Side-chain swaps in a nanobody against a flavin reductase-like protein

The starting design is a nanobody modelled with all three binding loops (CDRs) against a flavin reductase-like domain-containing protein from Pseudomonadota. All structures and binding effects described here are computed predictions, not measurements.

Target: MNHSIDPRAMRIAFGRFATGVAVVTTLAPDRAPVGLTVNSFSSVSLDPPLVLWGLMQRSALLPVFLESPRFAVNVLAAEQQALSDRFASRADDRFAGVGWEPGGDGMPLLHDALARFECAVEHVFEAGDHLMFLGRVERFEHRDGDPLLFFSSRYAALRPAALAA

Starting nanobody: EVQLQESGGGLVQAGGSLRLSCAASGRTKFIISMGWFRQAPGKEREFVAEIKWASGRTYYADSVKGRFTISRDNAKNTVYLQMNSLKPEDTAVYYCAALNVSRGIKTYWGQGTQVTVSS

Co-folded model of the target and the binder:
Amino acid sequence: MNHSIDPRAMRIAFGRFATGVAVVTTLAPDRAPVGLTVNSFSSVSLDPPLVLWGLMQRSALLPVFLESPRFAVNVLAAEQQALSDRFASRADDRFAGVGWEPGGDGMPLLHDALARFECAVEHVFEAGDHLMFLGRVERFEHRDGDPLLFFSSRYAALRPAALAA
Amino acid sequence: EVQLQESGGGLVQAGGSLRLSCAASGRTKFIISMGWFRQAPGKEREFVAEIKWASGRTYYADSVKGRFTISRDNAKNTVYLQMNSLKPEDTAVYYCAALNVSRGIKTYWGQGTQVTVSS
Repeated sequence: MNHSIDPRAMRIAFGRFATGVAVVTTLAPDRAPVGLTVNSFSSVSLDPPLVLWGLMQRSALLPVFLESPRFAVNVLAAEQQALSDRFASRADDRFAGVGWEPGGDGMPLLHDALARFECAVEHVFEAGDHLMFLGRVERFEHRDGDPLLFFSSRYAALRPAALAA
Repeated sequence: EVQLQESGGGLVQAGGSLRLSCAASGRTKFIISMGWFRQAPGKEREFVAEIKWASGRTYYADSVKGRFTISRDNAKNTVYLQMNSLKPEDTAVYYCAALNVSRGIKTYWGQGTQVTVSS
């Protein structure tokens, strides 16, 4: 085992892989909406349609996501940085003032997301300091628009066409 | 791997009470829920009660509502079933079950404990 791995250097290296940004949502046992910002979303398979995301084991939301049979993934658009910040924050009521609508079985779907995937939990498994959630997509939708990106611990955007000219 | 050990079964007269316990050991870090099922001779195993581990929310089969109470002690990884107003039709082997994360979500079963309610 390599004991010389520097966690700060590893985090910097991980950040060289640019990602989109998503908010994963579900319902608590009392039907209150719950959500958090992630950059760990991946598509996995088309047949069956599967997606993947990870949650830190020490997250206060872990019990909520573990007890819920479903979740939604809300892929954020470039103009939705404020929404990303809100769902990454420590706020007790992250949904206060947030535009959302119920999907199937009341699943919270955020307004104006680039894509929304409504999923049934297919598997959950341990992966180091995270639990990974594999979801089977039951329903989805998408729209045109630019993505919110994350790179080197900072938000990023696609380069405007005017700059290329 | 999760191991489940039931205790508290036995013979009791109709109208009496019993309390079942089930202790979970092994890889118990991510228990989602624990509960009880029962199987009478010649019948299929049926759901009795479930408690969600973190939230404590409980669910009961209609046949036991008002008579049975499920509870848990998270620190001891133990679930309890308080069975009151027992009837002869409650006679069955009672199985503890745990829904847990390991290499995936899996249900683990105990070996069962006999409950016999005499009329």

Numbering runs sequentially along each chain, without an antibody scheme. In the binder's CDR1, R27 forms a salt bridge with target E126, K29 hydrogen-bonds to target Q57, and F30 and I32 cover a patch including target L62, L66 and L131. CDR2 meets the target's loop residue P29 and helix residues P63 and E67. CDR3 rests against a target strand at V124 and F125. Each variant is made from, and compared with, the best design so far, called the reference.

The first swap is N100L in CDR3, where the asparagine has no lasting contact with the target. The interface is plausibly more stable afterward, and N100L enters the reference. Leucine makes no lasting contact either, so the contacts do not explain the predicted gain.

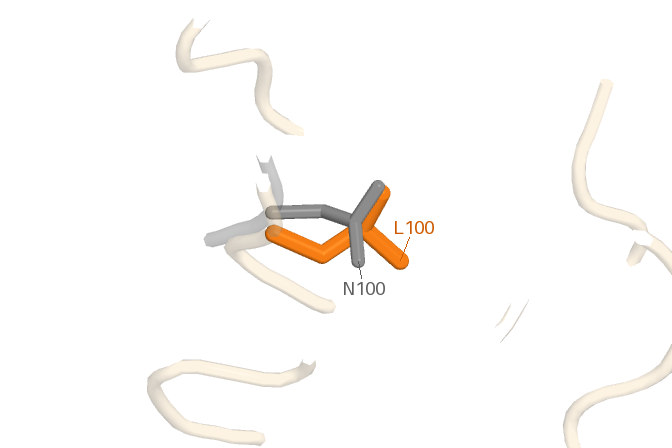
N100L has no target residue near enough to draw; close-ups show the old side chain in gray, the new in orange and target residues in blue. Dashes in these pictures mark polar contacts in a single prediction; only those that persist from model to model count as bonds in the text.

Next come A54Y and R57F in CDR2. Alanine touches target P63 and bonds through its backbone to E67, while arginine lies against target P29 and hydrogen-bonds to its backbone. The prediction places this variant above the reference, and both swaps are kept. Tyrosine retains alanine's contacts and spreads onto target L66 and E67, phenylalanine rests on P29, and binder K29 gains a salt bridge to target E126. Broader aromatic packing may help, though neither swap can be credited alone.

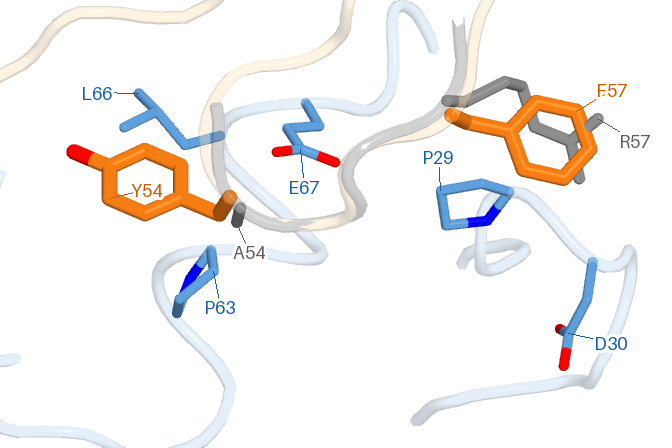
A54Y and R57F with target P29, D30, P63, L66 and E67.

Y54I replaces the tyrosine lying across target P63, L66 and E67. In the model, the binder appears to bind far less tightly, so tyrosine stays. Isoleucine keeps the P63 contact and the backbone hydrogen bond but loses the other packing. A shorter, branched side chain probably cannot span the helix as the ring does.

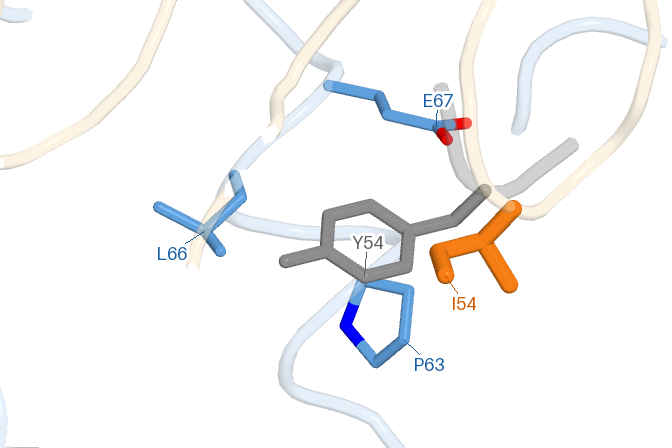
Y54I with target P63, L66 and E67.

F30H changes the CDR1 ring that sits among target Q57, L66, E126 and L131. On this prediction, binding would be about the same, and the reference keeps F30. Histidine hydrogen-bonds to Q57 and still touches both leucines, while binder I105 gains contact with target H123 and a backbone bond to V124. These additions may offset the lost packing.

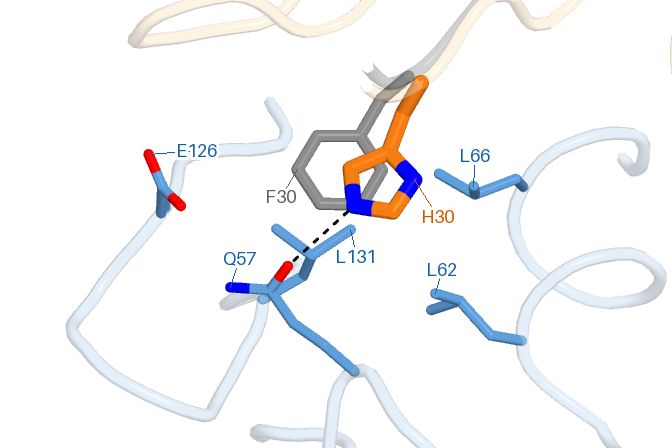
F30H with target Q57, L62, L66, E126 and L131.

S55K replaces a CDR2 serine that hydrogen-bonds to target E67 through both side chain and backbone. Much worse binding is expected, and the swap is dropped. Lysine only grazes E67 despite their opposite charges, and binder Y54 loses contact with target L66. Short-range hydrogen-bond geometry seems to matter more here than charge attraction.

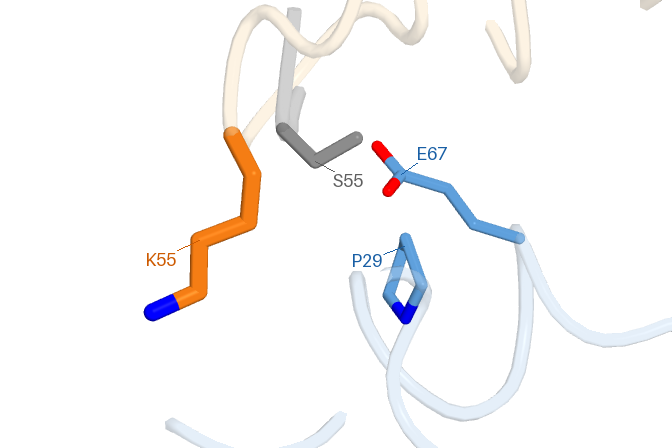
S55K with target P29 and E67.

I32Y and I105T change isoleucines in CDR1 and CDR3 that touch target L66 and V124, respectively. The modelled interface is much less stable, so neither is kept. Tyrosine touches both L66 and V124, while threonine trades packing for hydrogen bonds to the V124 backbone. Crowding by the ring or loss of nonpolar contact could be responsible, and the pair cannot separate them.

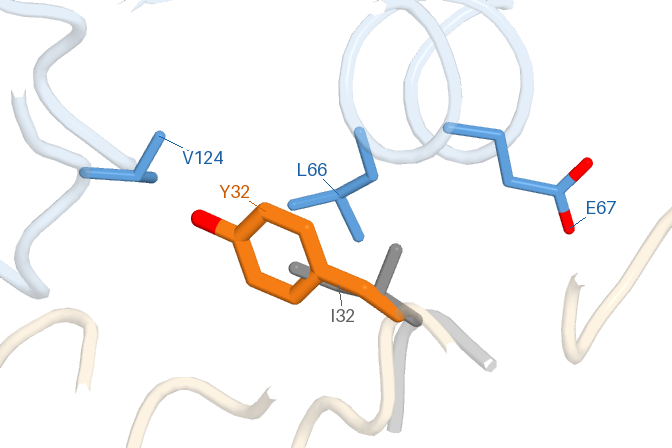
I32Y with target L66, E67 and V124.

Another variant combines Y54I with F57R, replacing the rings on the target helix and on target P29. It is predicted to fall far below the reference, which stands. Arginine recovers its bond to the P29 backbone and binder V101 gains contact with target F125, but isoleucine again loses packing against target L66 and E67. Given its effect alone, Y54I could account for the drop.

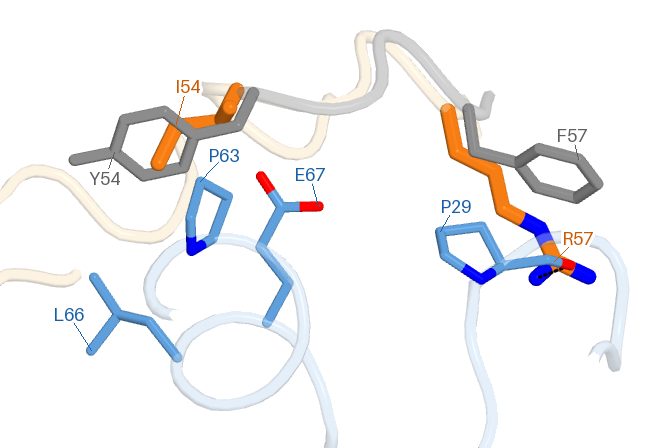
Y54I and F57R with target P29, P63, L66 and E67.

F30R and K52N alter the ring beside target L66 and L131 and the CDR2 lysine resting against target E67. The binder is predicted to hold far less tightly, and both are discarded. The model finds no reliable placement, so new contacts cannot be read. Putting a charge into a leucine-rich patch is a possible cause, though K52N may contribute.

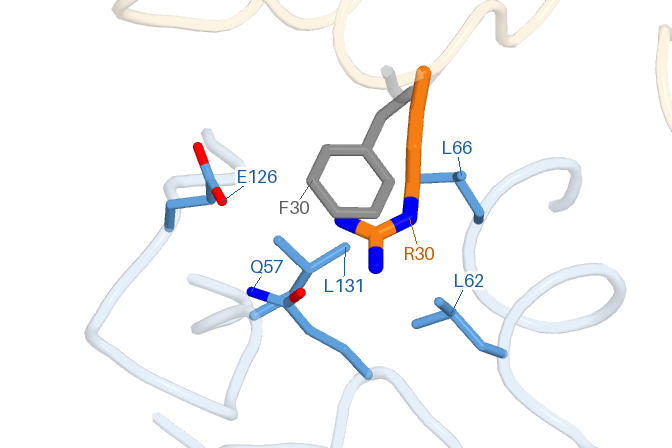
F30R, laid onto the reference's pose, with target Q57, L62, L66, E126 and L131.

S55D puts aspartate in place of the serine bonded to target E67. On this prediction, binding would be much weaker, so serine remains. The variant's position on the target is uncertain. Aspartate lacks serine's hydroxyl donor and would bring a negative charge near E67. Together with S55K, this suggests that the site prefers a small, neutral donor.

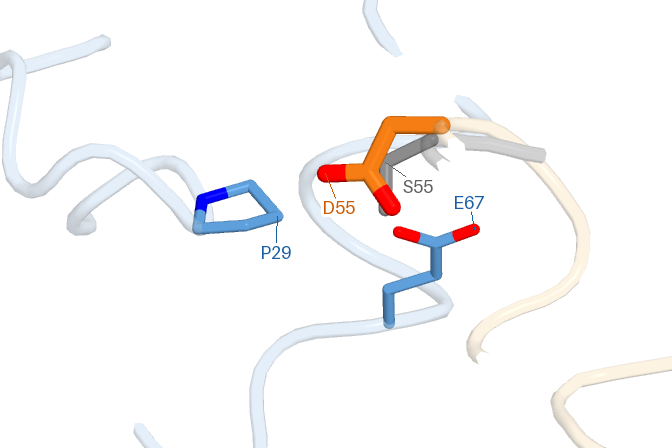
S55D, laid onto the reference's pose, with target P29 and E67.

K29E is then paired with S55D. The lysine bonds to target Q57 and E126, and the serine to target E67. The forecast is much worse binding, and the reference is unchanged. Again no dependable pose emerges. Both new acids could repel target glutamates, but S55D already causes a large predicted loss alone, leaving the effect of K29E unknown.

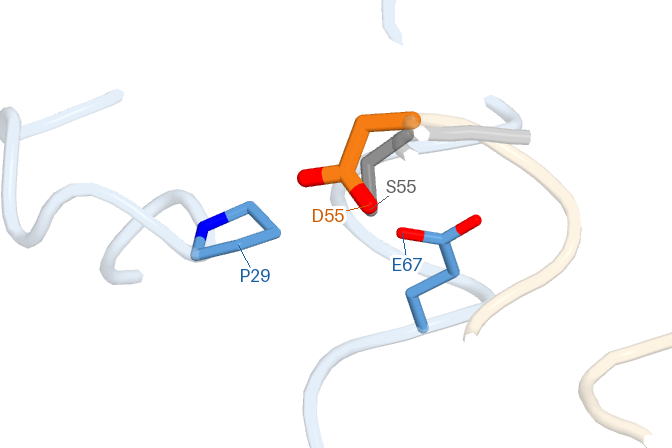
S55D from the paired variant, laid onto the reference's pose, with target P29 and E67.

R27K and I32M change the arginine paired with target E126 and the isoleucine against target L66. The computed interface is less stable, and neither carries forward. Methionine still meets L66, but the new lysine hardly reaches E126, and binder K29 loses its salt bridge there too. Losing both bridges without compensation may explain the result, although methionine's flexibility could also matter.

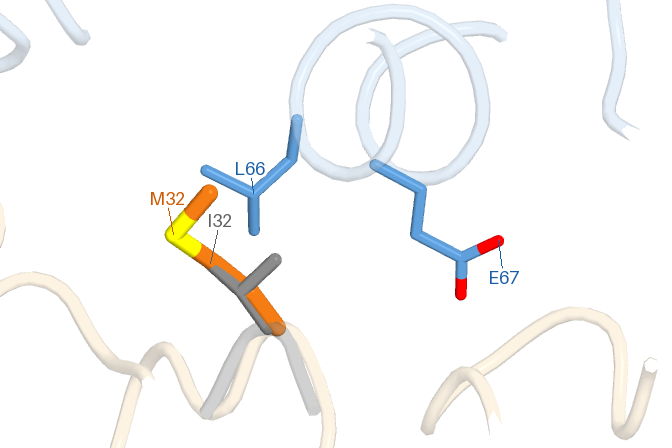
I32M with target L66 and E67.

R103S shortens a CDR3 residue with no persistent target contact. The prediction puts it roughly level with the reference, which retains arginine. Serine only brushes target H123, consistent with a position at the edge of the interface.

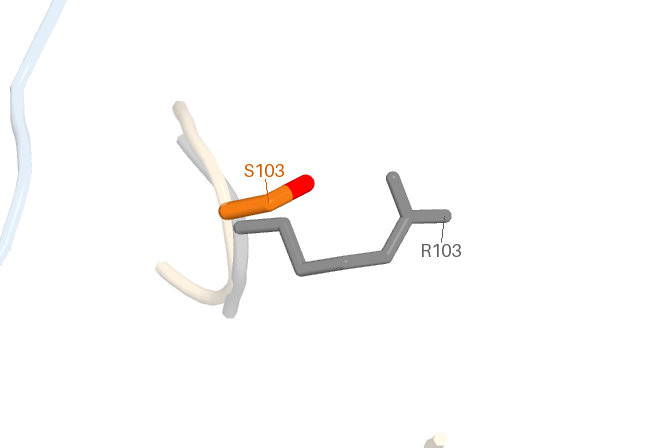
R103S, with no target residue near enough to draw.

F57S replaces the ring resting on target P29. The modelled binder appears to bind less tightly, so phenylalanine stays. Serine scarcely meets the proline, although binder V101 gains contact with target F125. Aromatic faces pack well against proline rings, and serine probably offers too little surface.

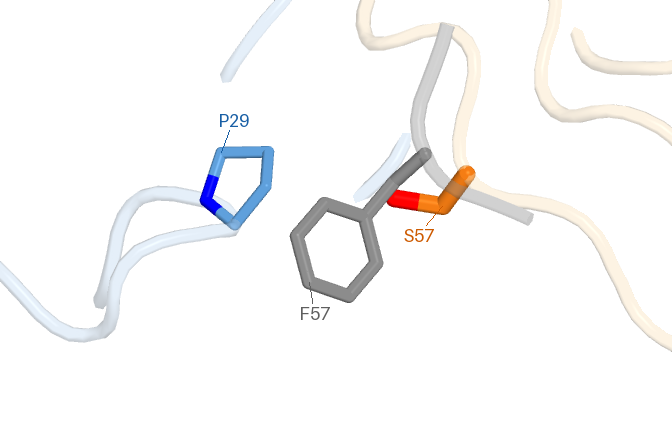
F57S with target P29.

R27P and I105M replace the arginine bridging to target E126 and the isoleucine on target V124. On this prediction, binding would be stronger, and the variant becomes the reference. Proline makes no lasting target contact, while methionine lies along target V121, H123 and V124 and forms a backbone-to-backbone hydrogen bond with V124. Wider strand contact may outweigh the lost salt bridge, and proline may stiffen CDR1, but neither swap is tested alone.

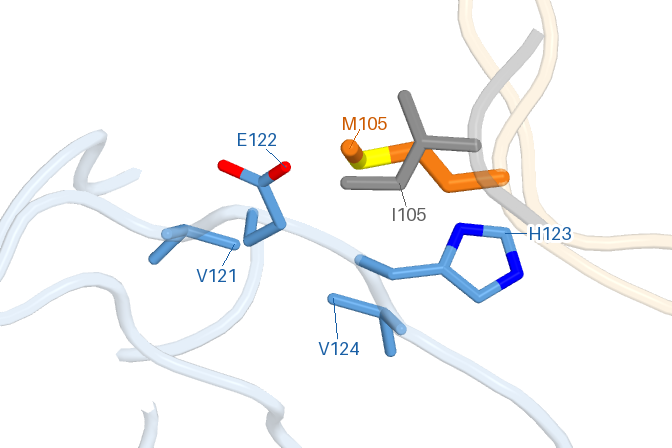
I105M with target V121, E122, H123 and V124.

K29S and S55Q change the lysine bonded to target Q57 and the serine that touches target P29 and bonds to E67. Worse binding is expected, and the reference holds. The new serine loses steady contact with the target. Glutamine keeps the E67 bonds, packs against target P29, P63, V64 and E67, and adds a bond to the P63 backbone. The lost Q57 bond or the cost of fitting a longer side chain may outweigh these extra contacts.

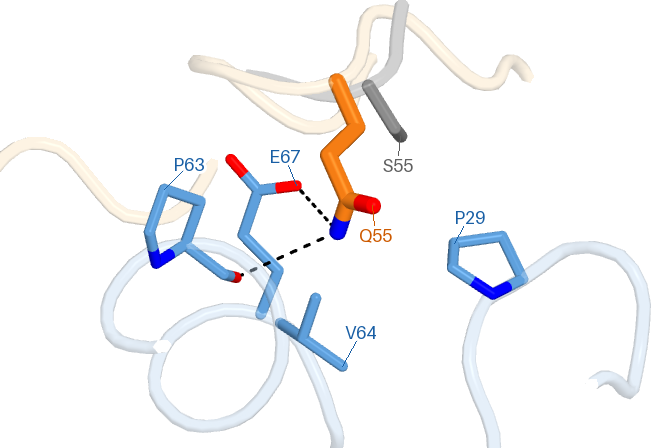
S55Q with target P29, P63, V64 and E67.

The best design overall carries R27P, A54Y, R57F, N100L and I105M. It is predicted to bind far better than the start, with a confidently modelled interface.

Final nanobody: EVQLQESGGGLVQAGGSLRLSCAASGPTKFIISMGWFRQAPGKEREFVAEIKWYSGFTYYADSVKGRFTISRDNAKNTVYLQMNSLKPEDTAVYYCAALLVSRGMKTYWGQGTQVTVSS

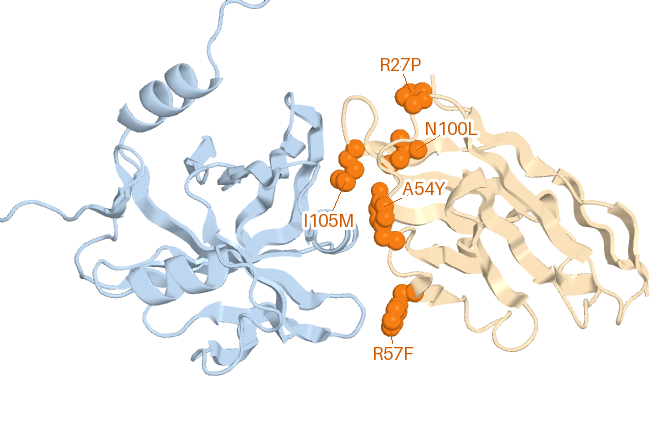
The final complex, with the target in pale blue, the binder in pale orange and side chains that differ from the start as orange spheres.

For this target, the predictions favor aromatic packing around a small hydrogen-bonding residue in CDR2: binder Y54 across target P63, L66 and E67, binder F57 on target P29 and D30, and binder S55 bonded to target E67, with binder K52 alongside. In CDR1 they favor a ring at position 30, either phenylalanine or histidine, with I32 against target L66 and K29 reaching target Q57, although those two and K52 are changed only in pairs. In CDR3 they favor leucine at 100 and methionine at 105 along the target strand, the latter together with proline at 27. They argue against either charge at binder position 55, and against trading the rings at 54 and 57 for isoleucine and serine. Less certainly, they also discourage arginine at 30, tyrosine at 32 and a short polar side chain at 105.